# Reading the interface between a nanobody and AriR

The target is the two-component-system connector protein AriR, from Gammaproteobacteria.

Target sequence: MHQQPDIYARLQDTALSDYFRNAGDKLVDESAVMSLAINSILQSEGHLNNKAIILWLIQALETTDDVVTADVIRKTLEIVVGYTMDDI

Starting nanobody, numbered sequentially along its chain: QLQLVESGGGLVQAGGSLRLSCTASGSAEQMGWFRQGPGKEREFVASILVKFGLTYYVDSVKGRFTISRDNAKNTLYLQMNSLKSEDTAVYYCAALTDYSSGEFDHWGKGTRVTVSS

Predicted starting complex, target first:
């Protein structure tokens, strides 16, 4: 139950939102990257969806030189893609 | 309570450079720069994820502005190169201290940058 808005409030994909909300300390780094992505998208265009997050993460990955940071971005991207694809 | 103090604003010729500083009294998850030009709404300029140094820029400043941070001094910088008259604004340092809120919750008083043609 959410009694106040959080970073995920404007994301329509409730499964993705709940995954991060319920992750606890398992996804601290990935949640920080998500926070930057979501804020950047909202500050720039205001249209937040899984596709926008994926494109943002791809661009961040392409411009990141640090191996540790790139790994966190890549893991974050894999999560969002997983909730976005209709495979099987 | 987190305090943010900007400095480095001033008058500069078009094509010139200026470096803004923002000293923070405590830690934040994300820091950024916003600006408000004459008769305009405040707009986002750039941000940095403090832990990883991951940055994001609005398109109008990419390649010209660089956000960075000195962790030892707890100071955020904005290096502004190739300045244009449309960069004239009051520049605000901002911090996001709560991952879950997603909103910049602490703001400086601003520093004025005027770019003359």
């Amino acid at each position: 139950m959410h009694q106040q808005p959080d970073i995920y409030a404007r994301l329509q994909d409730t499964a993705l939102s709940d995954y991060f909300r319920n992750a606890g300390d398992k996804l601290v780094d990935e949640s920080a990257v998500m926070s930057l992505a979501i804020n950047s998208i909202l500050q720039s265009e205001g249209h937040l969806n899984n596709k926008a997050i994926i494109l943002w993460l791809i661009q961040a990955l392409e411009t990141t030189d640090d191996v540790v940071t790139a790994d966190v971005i890549r893991k974050t991207l894999e999560i969002v893609v997983g909730y976005t694809m209709d495979d099987i | 309570q987190l305090q943010l103090v900007e400095s480095g604003g001033g008058l500069v010729q078009a094509g010139g450079s200026l470096r803004l500083s923002c000293t923070a009294s405590g830690s934040a998850e994300q820091m950024g720069w916003f600006r408000q030009g004459p008769g305009k709404e405040r707009e986002f300029v750039a941000s940095i994820l403090v832990k990883f140094g991951l940055t994001y820029y609005v398109d109008s400043v990419k390649g010209r502005f660089t956000i960075s941070r000195d962790n030892a001094k707890n100071t955020l910088y904005l290096q502004m190169n190739s300045l244009k008259s449309e960069d004239t604004a009051v520049y605000y340092c901002a911090a996001l201290t709560d991952y879950s809120s997603g909103e910049f919750d602490h703001w400086g008083k601003g520093t004025r940058v005027t770019v003359s043609s």

All structures here are modelled, so every effect on binding is a prediction rather than a measurement.

## 1. Glu29→Tyr, Gln30→Tyr and Ser100→Gly

What do two tyrosines and a glycine do for the binder? Predicted affinity falls. Gln30 rests against the target's Leu36, while Tyr30 also reaches target Ser35 and hydrogen-bonds to the backbone of Ala32 and Leu36. Binder position 29 has no lasting contact either way, and Gly100 keeps the backbone hydrogen bond to target Ile7. These contacts do not explain the loss. The starting design remains the parent sequence, on which the next candidate is built.

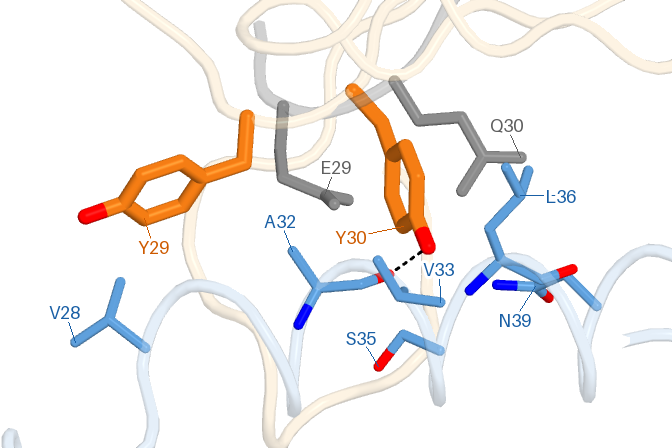
Gln30→Tyr and Glu29→Tyr, with old side chains gray, new ones orange and target residues, including Ala32, Ser35 and Leu36, blue. In every panel, a dashed line is a polar contact in that particular model; a bond that most other predictions lack is treated as absent in the text.

## 2. Tyr56→Gln

Can glutamine stand in for the binder's Tyr56? The predicted effect is negative. Tyrosine lies against target Ser40 and Trp56 and hydrogen-bonds to Ser44, whereas glutamine retains only Ser40. The target's tryptophan probably prefers a broad ring beside it.

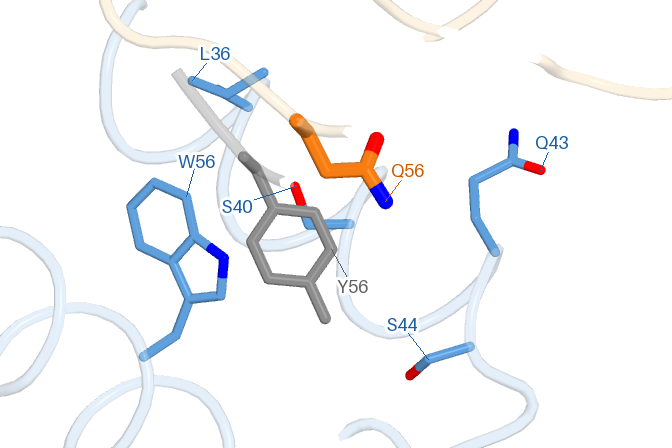
Tyr56→Gln beside target Ser40, Ser44 and Trp56.

## 3. Phe52→Lys

Does lysine suit binder position 52, next to the target's acidic Asp29? Predicted binding is much weaker. Lysine forms a salt bridge with Asp29 but gives up the phenylalanine's packing against target Thr69 and Val72. The charge pair apparently cannot repay that loss of nonpolar contact.

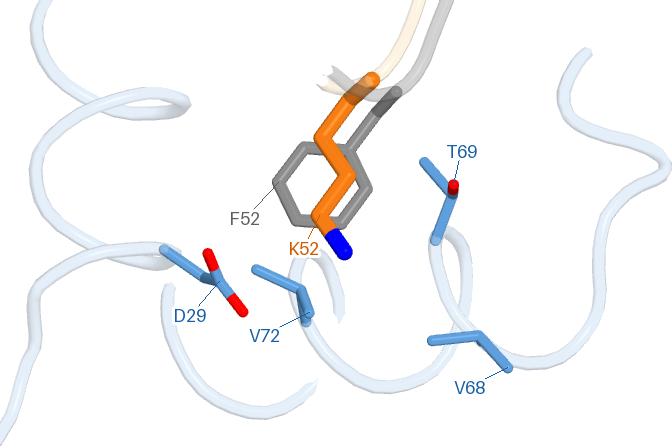
Phe52→Lys with target Asp29, Thr69 and Val72.

## 4. Gln30→Ile

What happens when isoleucine replaces the binder's Gln30? Predicted affinity rises. Isoleucine keeps the contact with target Leu36 and adds Ser35. A compact hydrocarbon side chain plausibly matches the leucine on this helix better than a polar amide does. Ile30 joins the parent sequence.

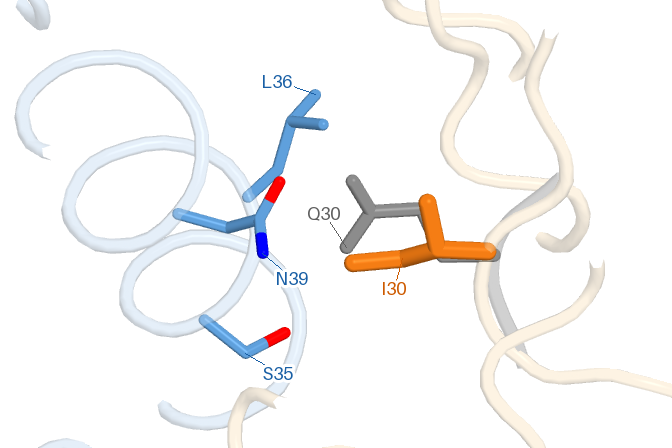
Gln30→Ile near target Ser35, Leu36 and Asn39.

## 5. Ser47→Ile, Leu49→Tyr and Phe52→Ile

How does the binder take these three changes of shape? The candidate is computed to be strongly unfavorable, and it has no reliable position on the target. In the parent sequence, Ser47 grazes target Leu36 and Ser40, Leu49 meets target Ala32, Val33 and Leu36, and Phe52 covers target Asp29, Val33, Thr69 and Val72. Reshaping so much surface may spoil the fit, though no single substitution can be blamed.

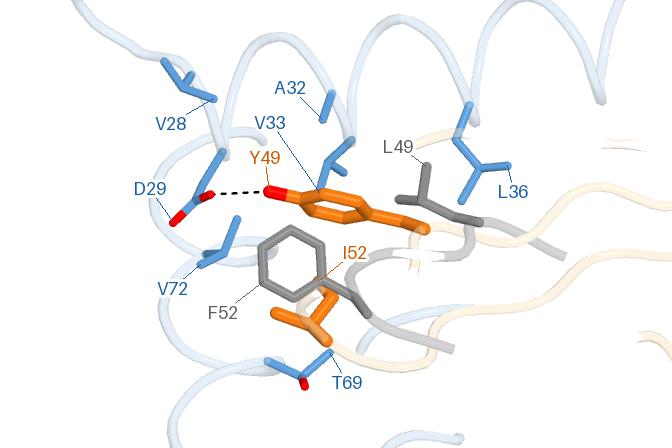
Phe52→Ile and Leu49→Tyr among target Ala32, Val33, Leu36, Thr69 and Val72.

## 6. Phe52→Met

What about methionine in place of the binder's Phe52? Predicted affinity is about the same. Methionine loses target Asp29 but still touches Val33, Thr69 and Val72, suggesting that nonpolar reach matters more here than aromaticity. Elsewhere, binder Leu54 gains target Val33, binder Phe104 gains target Gln43, and binder Ile30 loses target Ser35. The parent sequence keeps Phe52.

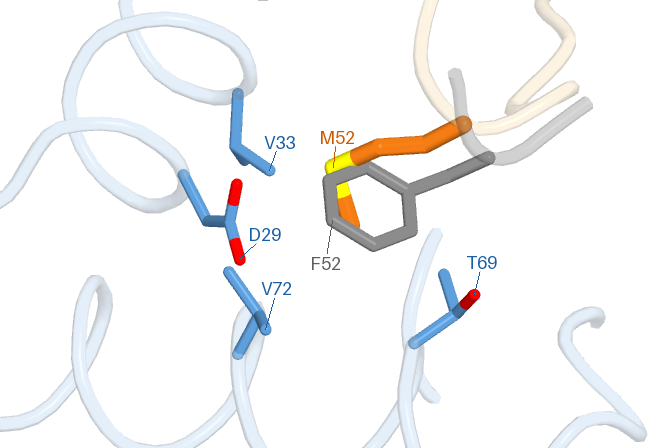
Phe52→Met with target Asp29, Val33, Thr69 and Val72.

## 7. Tyr56→Phe, Ser101→Arg and Gly102→Ser

What follows from removing a hydroxyl at binder position 56 and altering two loop residues? The predicted effect is positive. Phe56 keeps the ring against target Ser40 and Trp56 and also meets Ser44. Arg101 hydrogen-bonds to target Gln4, which Ser101 only brushed. Ser102 trades glycine's backbone bond to target Asn39 for a hydrogen bond to the backbone of target Pro5 and contact with Ile7.

Binder Tyr99 also gains packing on target Ala32 and a backbone hydrogen bond to Ser35. A closer hold on the target's N-terminal loop may help, but the credit cannot be divided. All three substitutions are carried forward.

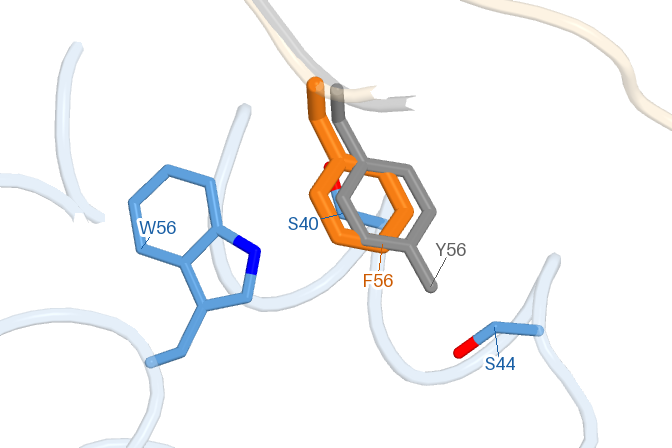
Tyr56→Phe beside target Ser40, Ser44 and Trp56.

## 8. Phe52→Lys and Ser100→Ile

How does lysine at binder position 52 fare alongside isoleucine at 100? Predicted affinity is lower. Ile100 preserves the backbone bond to target Ile7 and adds contacts with Asp6 and Tyr8. Lys52 pairs with target Asp29 and makes a backbone hydrogen bond to Thr69, but the packing on Thr69 and Val72 disappears. Binder Lys51 loses its own bridge to Asp29, so one salt bridge merely replaces another, and binder Leu49 leaves target Leu36.

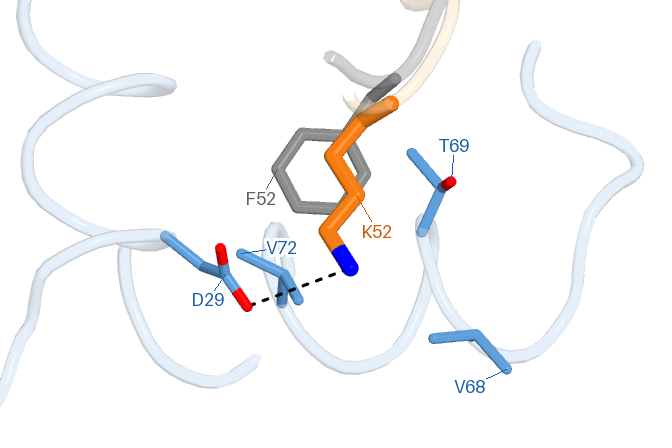
Phe52→Lys near target Asp29, Val68, Thr69 and Val72.

## 9. Phe52→Tyr, Leu54→Arg and Phe104→Thr

What if three nonpolar binder residues become more polar? Predicted affinity falls sharply, and no dependable bound arrangement emerges. In the parent sequence, Phe52 covers target Asp29, Thr69 and Val72, Leu54 sits among target Leu36, Trp56 and Ile73, and Phe104 touches target Asn39. A charge in Leu54's hydrophobic surroundings is a reasonable suspect, although it is not tested alone.

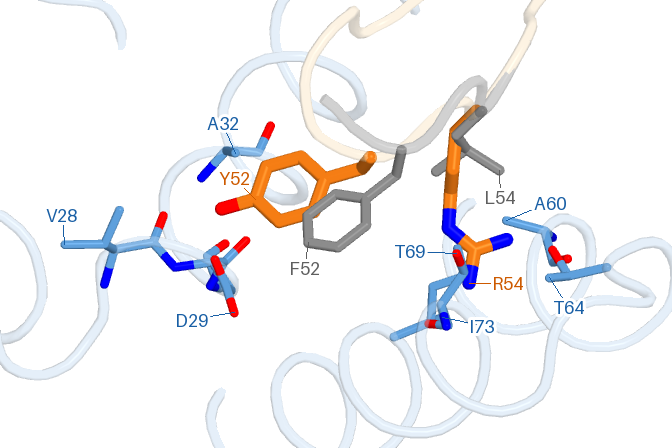
Leu54→Arg and Phe52→Tyr, overlaid on the parent sequence's pose, with target Asp29, Thr69 and Ile73.

## 10. Asp98→Glu

Does lengthening the binder's Asp98 by one carbon matter? The predicted effect is neutral. Neither acid makes a persistent contact with the target, and the charge is unchanged. Asp98 stays.

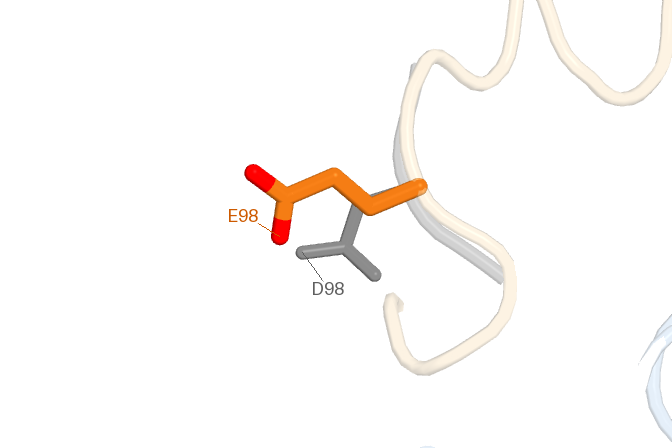
Asp98→Glu, with no target residue close enough to draw.

## 11. Ile30→Trp and Ser100→Thr

How do a large ring at binder position 30 and threonine at 100 perform? Predicted binding is far weaker. Trp30 touches target Leu36 and Asn39, where isoleucine touched Ser35 and Leu36. Thr100 keeps the backbone bond to target Ile7, and binder Arg101 gains a bond to the backbone of target Gln4, but binder Leu54 loses target Trp56. The bulky ring may shift the neighboring packing, though threonine could share the blame.

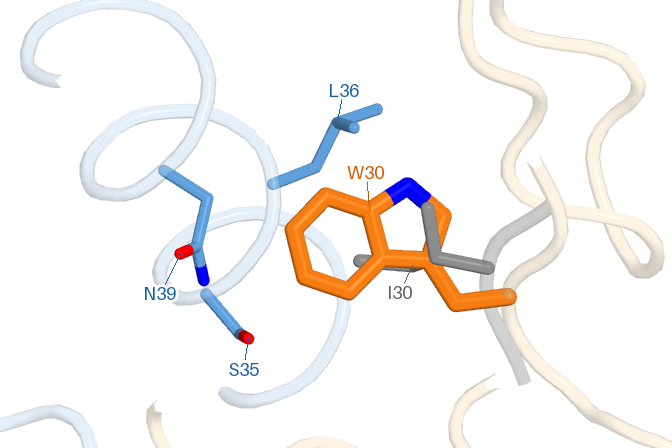
Ile30→Trp with target Ser35, Leu36 and Asn39.

## 12. Phe56→Leu, Tyr99→Ser and Phe104→Leu

Can smaller side chains replace three of the binder's aromatic rings? The predicted effect is strongly negative, and the candidate cannot be placed on the target with confidence. Phe56 had covered target Ser40, Ser44 and Trp56, Tyr99 target Ala32 and Ser35, and Phe104 target Asn39. Shrinking them together probably removes too much contact along the target's helices.

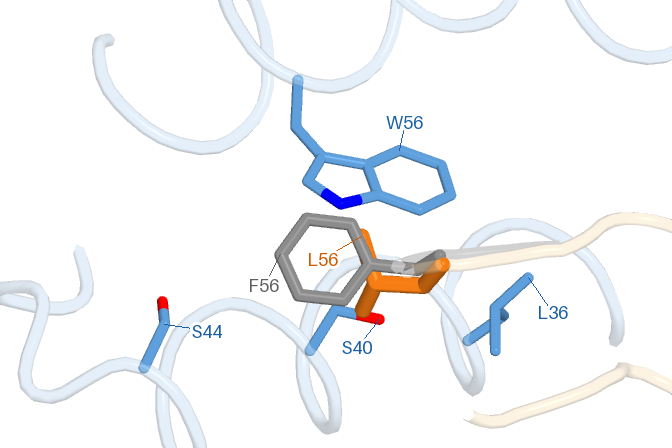
Phe56→Leu, overlaid on the parent sequence's pose, with target Leu36, Ser40, Ser44 and Trp56.

## 13. Ser47→Asp

What does an acid do at binder position 47? Predicted affinity is essentially unchanged. Serine only skims target Leu36 and Ser40, while aspartate packs against the first and hydrogen-bonds to the second. The cost of drawing a charge away from water may cancel those gains. The parent sequence retains Ser47.

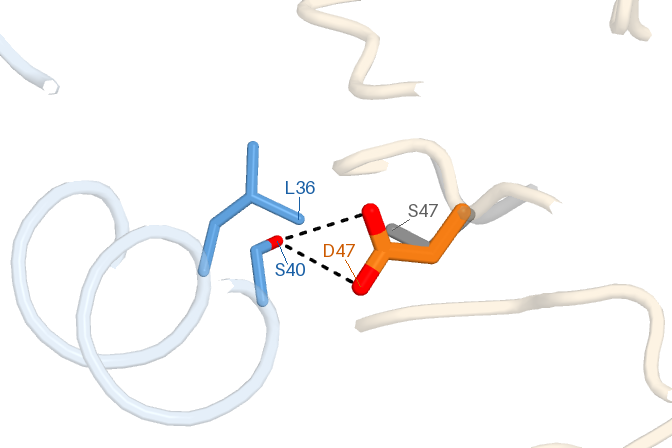
Ser47→Asp next to target Leu36 and Ser40.

## 14. Thr55→Met

Does methionine make a difference between the binder's Leu54 and Phe56? Predicted binding holds about level. Although both neighbors engage the target, neither threonine nor methionine does so consistently, and the substitution is not kept.

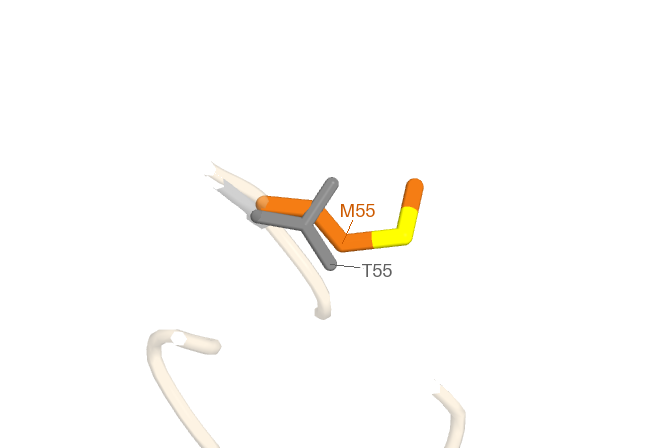
Thr55→Met, with no target residue near enough to show.

## 15. Glu29→Lys and Ser100→Tyr

What comes of reversing the charge at binder position 29 and adding a ring at 100? Predicted affinity is higher. Tyr100 keeps serine's backbone bond to target Ile7, leans against target Tyr8 and hydrogen-bonds to the backbone of target Phe20. Binder position 29 has no stable contact before or after, so tyrosine is the likelier contributor, although a longer-range charge effect is possible. Both substitutions enter the parent sequence.

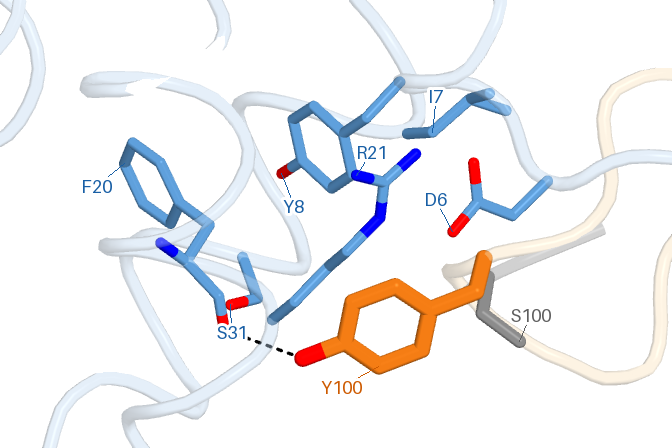
Ser100→Tyr among target Ile7, Tyr8 and Phe20.

## 16. Ile30→Tyr, Lys51→Trp and Tyr100→Thr

What if the binder gains rings at 30 and 51 and loses one at 100? The combination is computed to be highly unfavorable, leaving no trustworthy binding pose. It replaces the isoleucine against target Ser35 and Leu36, the lysine paired with target Asp29, and the tyrosine reaching target Tyr8 and Phe20. Any of these could matter, and their effects cannot be separated.

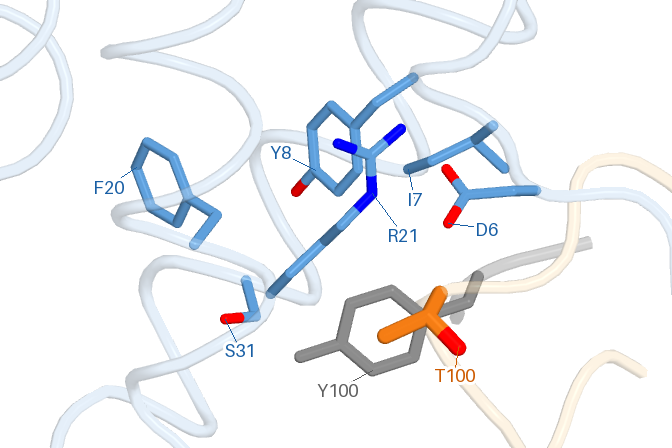
Tyr100→Thr among target Ile7, Tyr8 and Phe20.

## What AriR wants from a binder

Candidate 15 is the best overall, with a confidently modelled interface and much stronger predicted binding than the start. It carries Glu29→Lys, Gln30→Ile, Tyr56→Phe, Ser100→Tyr, Ser101→Arg and Gly102→Ser.

Final sequence: QLQLVESGGGLVQAGGSLRLSCTASGSAKIMGWFRQGPGKEREFVASILVKFGLTFYVDSVKGRFTISRDNAKNTLYLQMNSLKSEDTAVYYCAALTDYYRSEFDHWGKGTRVTVSS

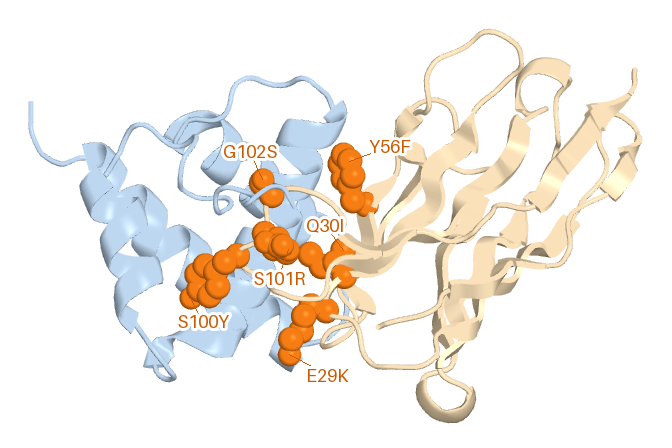
The whole final complex, with the target pale blue, the binder pale orange and side chains that differ from the start as orange spheres.

The predictions favor a well-fitted nonpolar surface against the target's helices. Binder Ile30, Leu49 and Leu54 gather around target Leu36, and binder Phe34 and Phe44 rest against target Gln43. Binder position 52 suits phenylalanine or methionine, which reach target Thr69 and Val72, while position 56 appears to want an aromatic ring against target Trp56.

Around this core, the favored design pairs Lys51 with target Asp29 and lays Tyr99 on target Ala32 and Ser35. It holds the target's N-terminal loop through Tyr100 and Ser102, with the backbone at position 100 bonding to target Ile7 and the ring meeting target Tyr8.

The predictions argue against trading packing for polarity, as with lysine at binder position 52 or glutamine at 56. Large rings at 30, arginine at 54 and the removal of several aromatic residues also look unfavorable, though that evidence comes only from combined substitutions. The substitutions at binder positions 47, 55 and 98 bring no clear predicted gain, even where a new hydrogen bond forms.